# Substitutions in a minibinder against a heptose phosphatase

The binder covers a patch of loops and helices on D,D-heptose 1,7-bisphosphate phosphatase from Sneathiella, where charged side chains mingle with exposed aromatic rings.

Target sequence: MLVLLDRDGVINEDRADFVKSPAELVFIPKALEAIARLNAHGHKLVIATNQSCIGRGIINEEQLAEIHGKLKDSLAKLSGRLDDILVAPDAPWTATDRRKPGAGMLIEAMRKFNVTAHETVFIGDSARDIEAANSANCHRILVQTGKGKKTLAEGVARHLMPVHIAKDLDEAASFILDGRF

Starting minibinder, 66 residues: QLSPAEAAEQEAWIQKSIEKLKKAYARLGLPPKSDAYYRQLVLKYPNAFDDDDLSVIEDLVRRLQQ

Co-folded model of the target and the binder:
């Protein structure tokens, strides 16, 4: 399958002030191992992340590349990899359809890897992730790391269902490997 | 280096975020603060306001009280 991932709150700890350097990129337990397990079973792993810190001018593309360099290097130590990293750099006030809850990054990934929505799952921690996946007609998993417990407590709108609920990325990977999709 | 239109949209977003922060303070039973105080929090923790999710903002406010 094509497995689309949010970054913050799924792979790494979310920050109210953004992840601005490699030092601030702190991985959630088992997250990198989950990616490597999915790789080992032939799945494509693509990040689709909103990074308004770019459009706000808080960090630049070179600083983001350093952050993602740490992520790629850490995965490589586990024989894992990412097939792509898609970024929406938009500030919220100049948002394009690339910025979630828009589906632009998800549609781009499906076209790049020549897969259907039914062959695609999005794993996120927020309502905007689930809305983006619904708009792209993809399978959707909500993790309870990051913002996920609050997202679940507020309730997921009925029109966005079905949504699979996982404790973390490690459990979400097990759902995929168990053939739920 | 924002255009006048972009600067206006940014300011509107900041004002909307300030109103959400006021709502969070009120819902938590905290004394109201000045608009300048709220503006500083919005600029310091902008990622907490990127989602239209009052519970995320309330969680930030709780953490700041500790």
């Amino acid at each position: 399958m094509l497995v689309l991932l949010d970054r913050d709150g799924v792979i790494n700890e979310d920050r109210a002030d953004f992840v601005k350097s490699p030092a601030e990129l702190v991985f959630i337990p088992k997250a990198l191992e989950a990616i490597a397990r999915l790789n080992a079973h032939g799945h494509k792993l693509v990040i689709a992340t909103n990074q308004s810190c770019i459009g706000r001018g808080i960090i630049n593309e070179e600083q983001l590349a350093e952050i993602h360099g740490k992520l790629k290097d850490s995965l490589a130590k586990l024989s894992g990899r990412l097939d792509d990293i898609l970024v929406a750099p938009d500030a919220p006030w100049t948002a394009t359809d690339r910025r979630k809850p828009g589906a632009g990054m998800l549609i781009e990934a499906m076209r790049k890897f020549n897969v259907t929505a039914h062959e695609t799952v999005f794993i996120g921690d927020s309502a905007r992730d689930i809305e983006a996946a619904n708009s792209a007609n993809c399978h959707r998993i909500l993790v309870q790391t990051g913002k996920g417990k609050k997202t679940l407590a507020e309730g997921v709108a009925r029109h966005l269902m079905p949504v699979h609920i996982a404790k973390d990325l490690d459990e979400a990977a097990s759902f995929i490997l168990d053939g739920r999709f | 280096q924002l255009s006048p239109a972009e600067a206006a949209e940014q300011e509107a977003w900041i004002q909307k975020s300030i109103e959400k922060l006021k709502k969070a303070y009120a819902r938590l039973g905290l004394p109201p603060k000045s608009d300048a105080y709220y503006r500083q929090l919005v600029l310091k923790y902008p990622n907490a306001f990127d989602d239209d999710d009052l519970s995320v903002i309330e969680d930030l406010v709780r953490r700041l009280q500790q």

However plausible they seem, all structures and binding effects here are computed, not measured. Each round alters the best binder so far, called the parent.

## Round 1: N47Q and A48M

Problem: What do N47Q and A48M do in helix 3?

Solution: The predicted effect is strongly negative, with no reliable pose. In the parent, N47 hydrogen-bonds to target D14 and the backbone of R15 and A16, while A48 grazes A16. Either larger side chain could upset this fit.

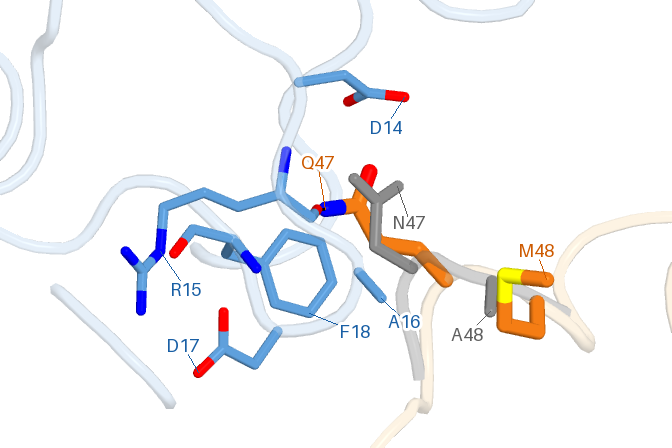
N47Q and A48M near target D14–F18, with old side chains gray, new ones orange and target residues blue. These views use one predicted model apiece and draw its polar contacts as dashes; the text counts only contacts that most of the models share.

## Round 2: W13Y and D50G

Problem: How does the parent take W13Y in helix 1 with D50G in helix 3?

Solution: The pair is computed to be highly unfavorable, leaving the pose uncertain. W13 rests against target R56, P92 and W93. D50 hydrogen-bonds to target S52 and forms salt bridges with R56 and R99, which glycine cannot do.

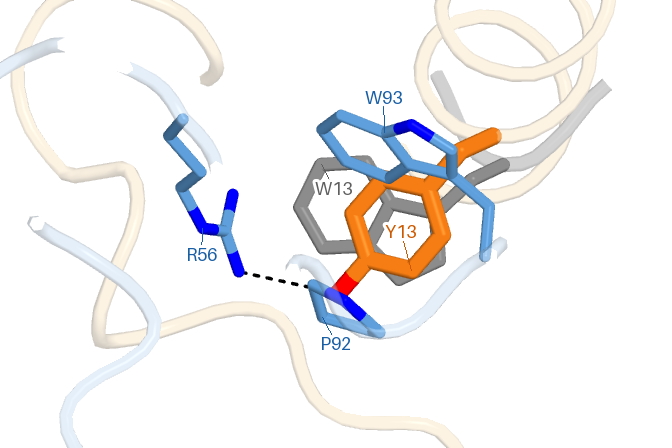
W13Y with target R56, P92 and W93.

## Round 3: Y45M and N47Q

Problem: What if the loop substitution Y45M accompanies N47Q?

Solution: The predicted effect is sharply negative, and no dependable complex emerges. Y45 leans on target A16. Losing its ring may matter, but a second loss with N47Q suggests that glutamine holds its amide too far out.

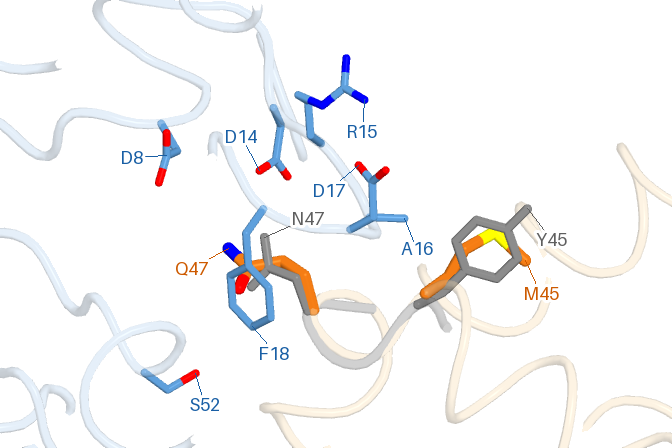
N47Q and Y45M near target D14–F18.

## Round 4: E6Q and P46Y

Problem: What follows from E6Q in helix 1 and P46Y in helix 3?

Solution: They are computed to be very unfavorable, with no convincing placement. E6 only brushes target W93, whereas P46 nestles against target F18 and R56. A bulky tyrosine may not fit there.

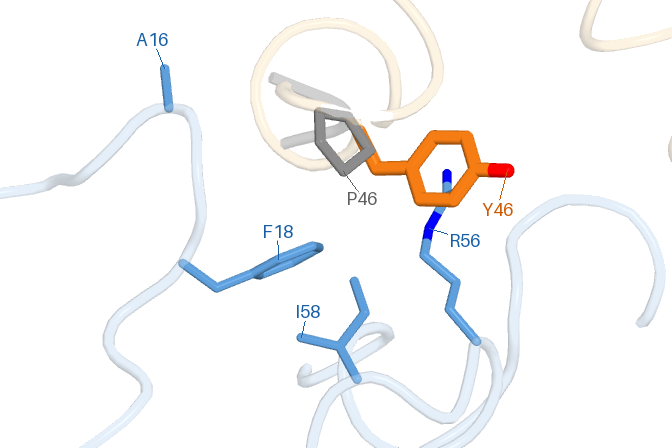
P46Y with target F18, R56 and I58.

## Round 5: W13L and P46Y

Problem: How does P46Y fare alongside W13L?

Solution: The predicted effect is heavily negative, and the pose is unresolved. Leucine offers target P92 and W93 less surface than tryptophan, though P46Y, shared with round 4, is also suspect.

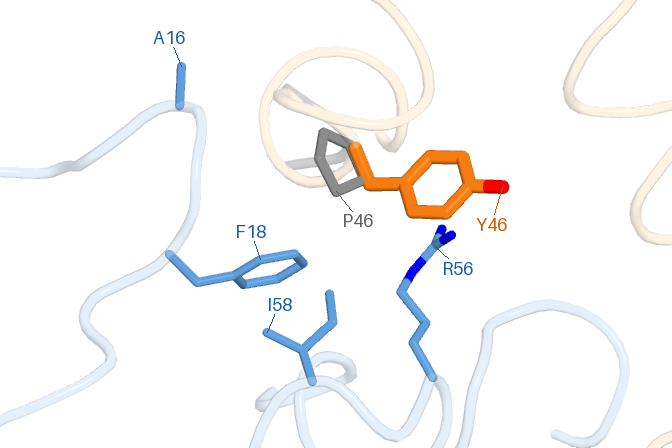
P46Y near target A16, F18 and R56.

## Round 6: N47Q and L60A

Problem: What happens when N47Q joins L60A in helix 4?

Solution: This is computed to be strongly unfavorable, without a trustworthy pose. L60 hardly reaches target A16, although shrinking it could loosen the binder's fold. Repeated losses implicate N47Q without isolating it.

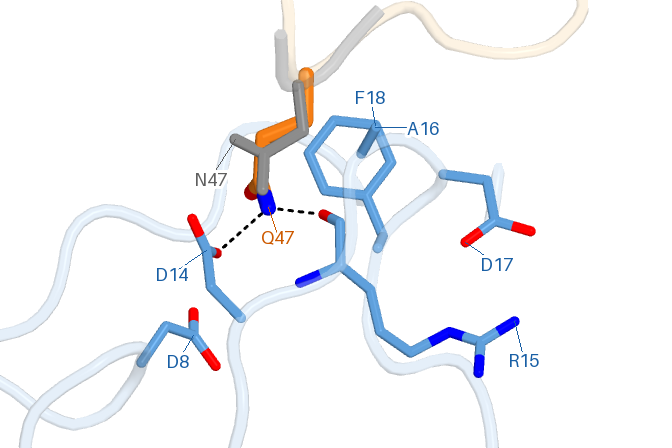
N47Q beside target D14, R15 and A16.

## Round 7: D50P and D53N

Problem: What comes of D50P with the loop substitution D53N?

Solution: A large negative effect is predicted, with no clear binding position. Asparagine should ease repulsion between D53 and target E154. Proline, however, removes the acid facing target R56 and R99 and may distort helix 3.

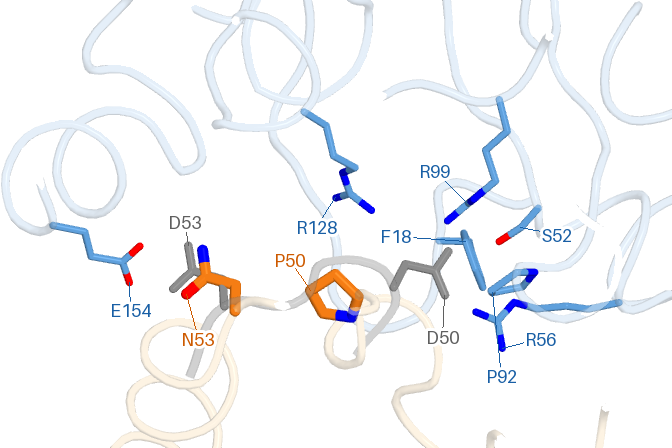
D50P and D53N with target R56, R99 and E154.

## Round 8: K44P and D50G

Problem: How do K44P in helix 2 and D50G compare with the parent?

Solution: They are computed to be far less favorable, and placement is uncertain. K44 skims target D17. Proline could strain its helix, while glycine again deprives the target arginines of their partner.

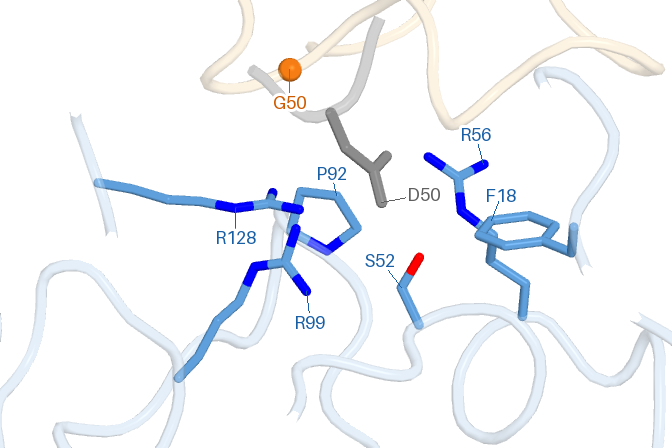
D50G, overlaid on the parent's pose, with target S52, R56 and R99.

## Round 9: S55T and V56M

Problem: What do S55T and V56M change in helix 4?

Solution: The predicted effect is roughly neutral, so the parent stays. Threonine keeps the hydroxyl that bonds to target E154, and methionine still touches target K147. Both gain contact with target K150, perhaps offset by binder D51 losing its packing against target R128.

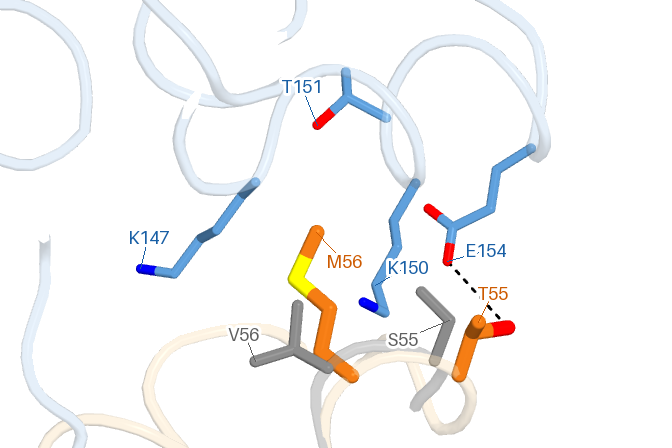
S55T and V56M with target K147, K150 and E154.

## Round 10: E6S and V56T

Problem: What results from E6S with V56T?

Solution: The predicted effect is positive, and both are carried forward. S6, like E6, scarcely meets target W93. V56 packed on target K147, whereas T56 only grazes K147 and K150, and binder S55 now rests on K150. A polar threonine may suit these lysines, but the contacts do not clearly explain the gain.

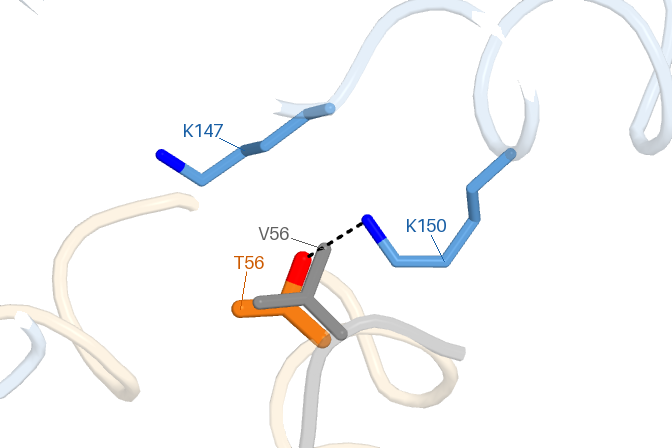
V56T with target K147 and K150.

## Round 11: W13F and D50Q

Problem: How does this parent respond to W13F and D50Q?

Solution: The combination is computed to be very unfavorable. F13 keeps target P92 and W93 but loses R56. Neutral Q50 trades the salt bridges and the bond to target S52 for a hydrogen bond to R99. A new backbone bond from binder P46 to target R56 apparently cannot compensate.

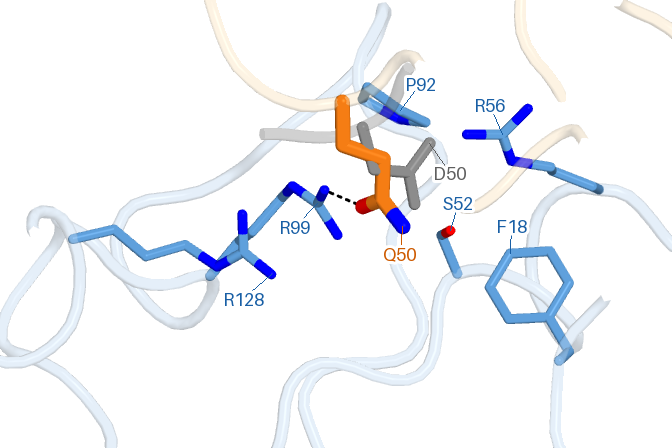
D50Q with target S52, R56 and R99.

## Round 12: Q10E and D50E

Problem: What is the effect of Q10E in helix 1 with D50E?

Solution: They are computed to be favorable, giving a new parent. E10 lies against target W93, as Q10 did. E50 preserves aspartate's hydrogen bond and salt bridges, and its longer chain adds packing on target F18 and P92. That plausibly explains the gain, though Q10E may contribute.

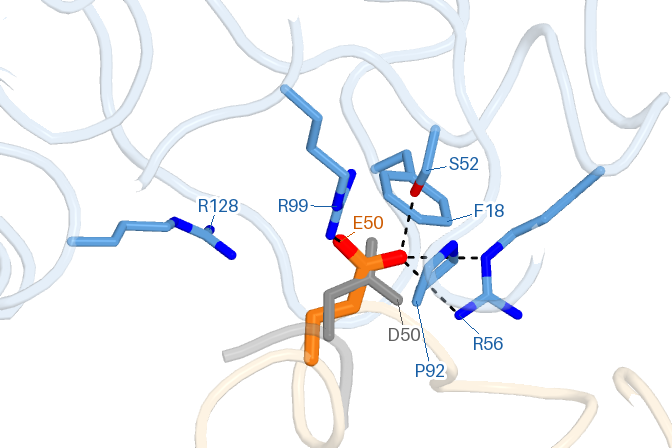
D50E with target F18, S52, R56, P92 and R99.

## Round 13: N47D and T56Q

Problem: Where do N47D and T56Q lead?

Solution: Their predicted effect is strongly negative. Aspartate lacks asparagine's side-chain hydrogen donor, so the bonds to target D14 and R15 vanish, and its charge probably repels D14. D47 gains a salt bridge to target K147 while binder D51 loses its own. Q56 also packs against that lysine.

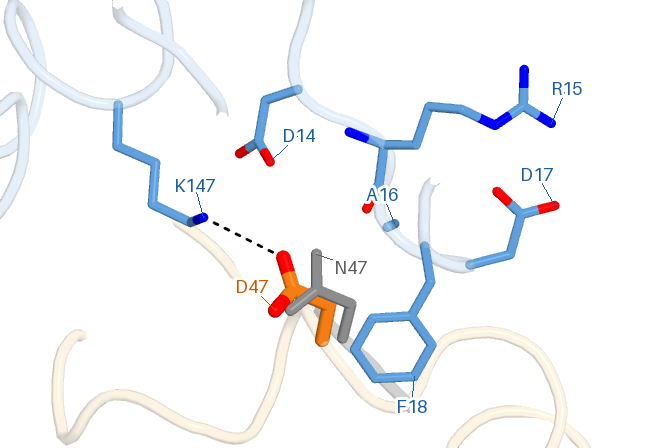
N47D with target D14, R15 and K147.

## Round 14: Y45K and E50P

Problem: What about Y45K together with E50P?

Solution: The pair is computed to be severely unfavorable, with no credible pose. Lysine replaces the ring lying on target A16, and proline cannot reproduce glutamate's bonds to target S52, R56 and R99.

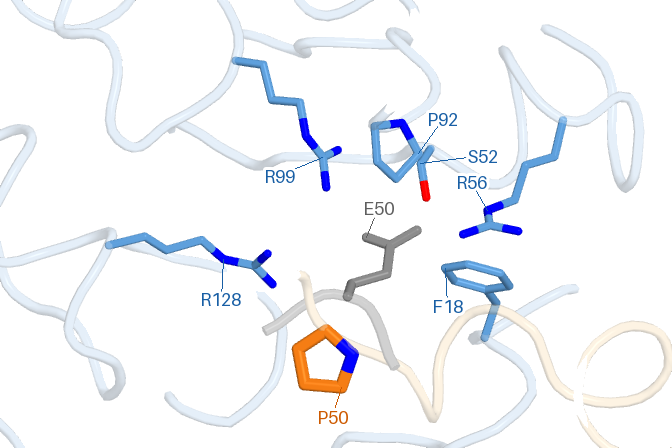
E50P, overlaid on the parent's pose, with target S52, R56 and R99.

## Round 15: E9G and W13H

Problem: How does helix 1 respond to E9G and W13H?

Solution: Little change is predicted, and the parent is retained. G9 gives up most of E9's contact with target W93. H13 loses target R56 but still lies against P92 and W93, so a smaller ring seems sufficient. This points toward position 50 as the main trouble in rounds 2 and 11.

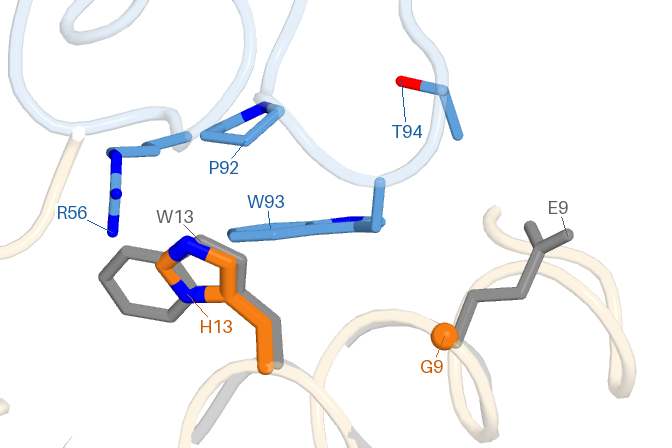
W13H and E9G with target R56, P92 and W93.

## Round 16: E10R and P46D

Problem: What do E10R and P46D bring?

Solution: The predicted effect is markedly negative. R10 still touches target W93. D46 keeps target F18 and adds a salt bridge to R56, while binder A48 gains a backbone bond to target A16. These contacts do not explain the loss. Proline's rigidity or the charge at position 10 may matter.

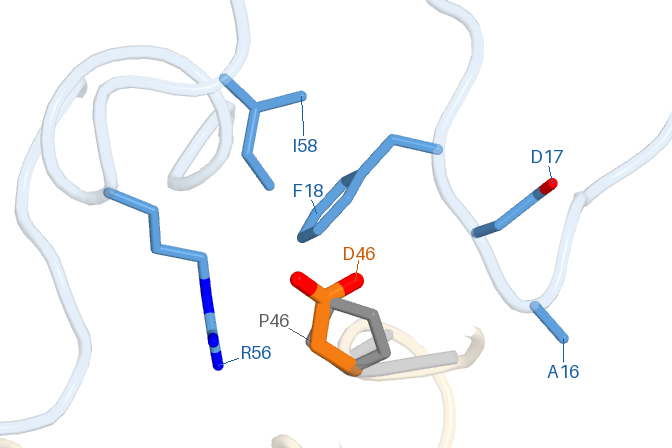
P46D with target F18 and R56.

## Round 17: E9K and E50Y

Problem: How do E9K and E50Y fare?

Solution: They are computed to be highly unfavorable. K9 maintains contact with target W93, but Y50 leaves all of glutamate's partners and lies against target R128. Binder D51 and S55 also lose target K147 and K150, respectively, suggesting wider disruption.

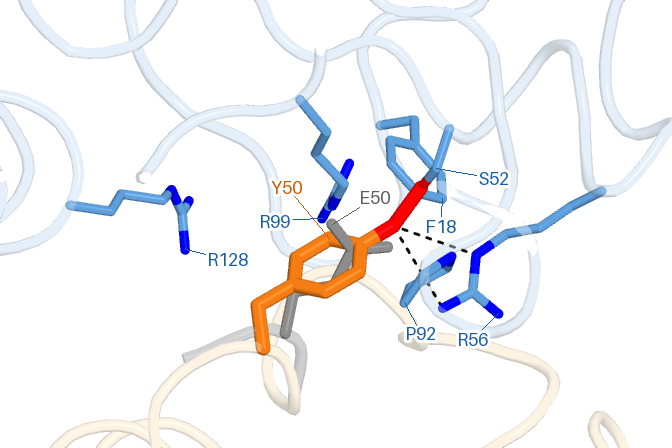
E50Y with target R56, R99 and R128.

## The resulting design

The best design comes from round 12 and carries E6S, Q10E, D50E and V56T. Its interface is modelled with confidence, and it is computed to be far more favorable than the start.

Final sequence: QLSPASAAEEEAWIQKSIEKLKKAYARLGLPPKSDAYYRQLVLKYPNAFEDDDLSTIEDLVRRLQQ

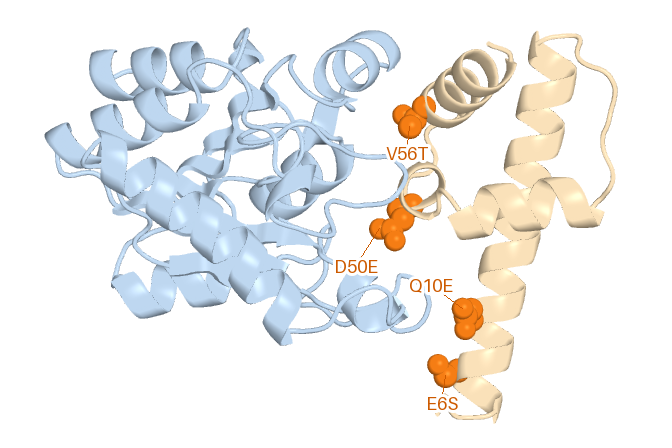
The final complex, with the target pale blue, the binder pale orange and substituted side chains as orange spheres.

## What this target wants

Because substitutions come in pairs, individual preferences are inferences. The predictions favor an acid at binder position 50, preferably glutamate, to reach target S52, R56 and R99. They favor asparagine at 47, a short, neutral hydrogen donor for the target's D14–A16 loop, and proline at 46 against target F18.

Around this center, Y45 covers target A16, and tryptophan or histidine at 13 meets target P92 and W93. Binder D51 pairs with target R128 and K147, D59 pairs with K150, and a hydroxyl at 55 reaches E154. Positions 6, 9 and 56 appear more forgiving.

The predictions argue against removing the charge at 50, lengthening or charging N47, and replacing P46 with tyrosine or aspartate, even when a new salt bridge appears.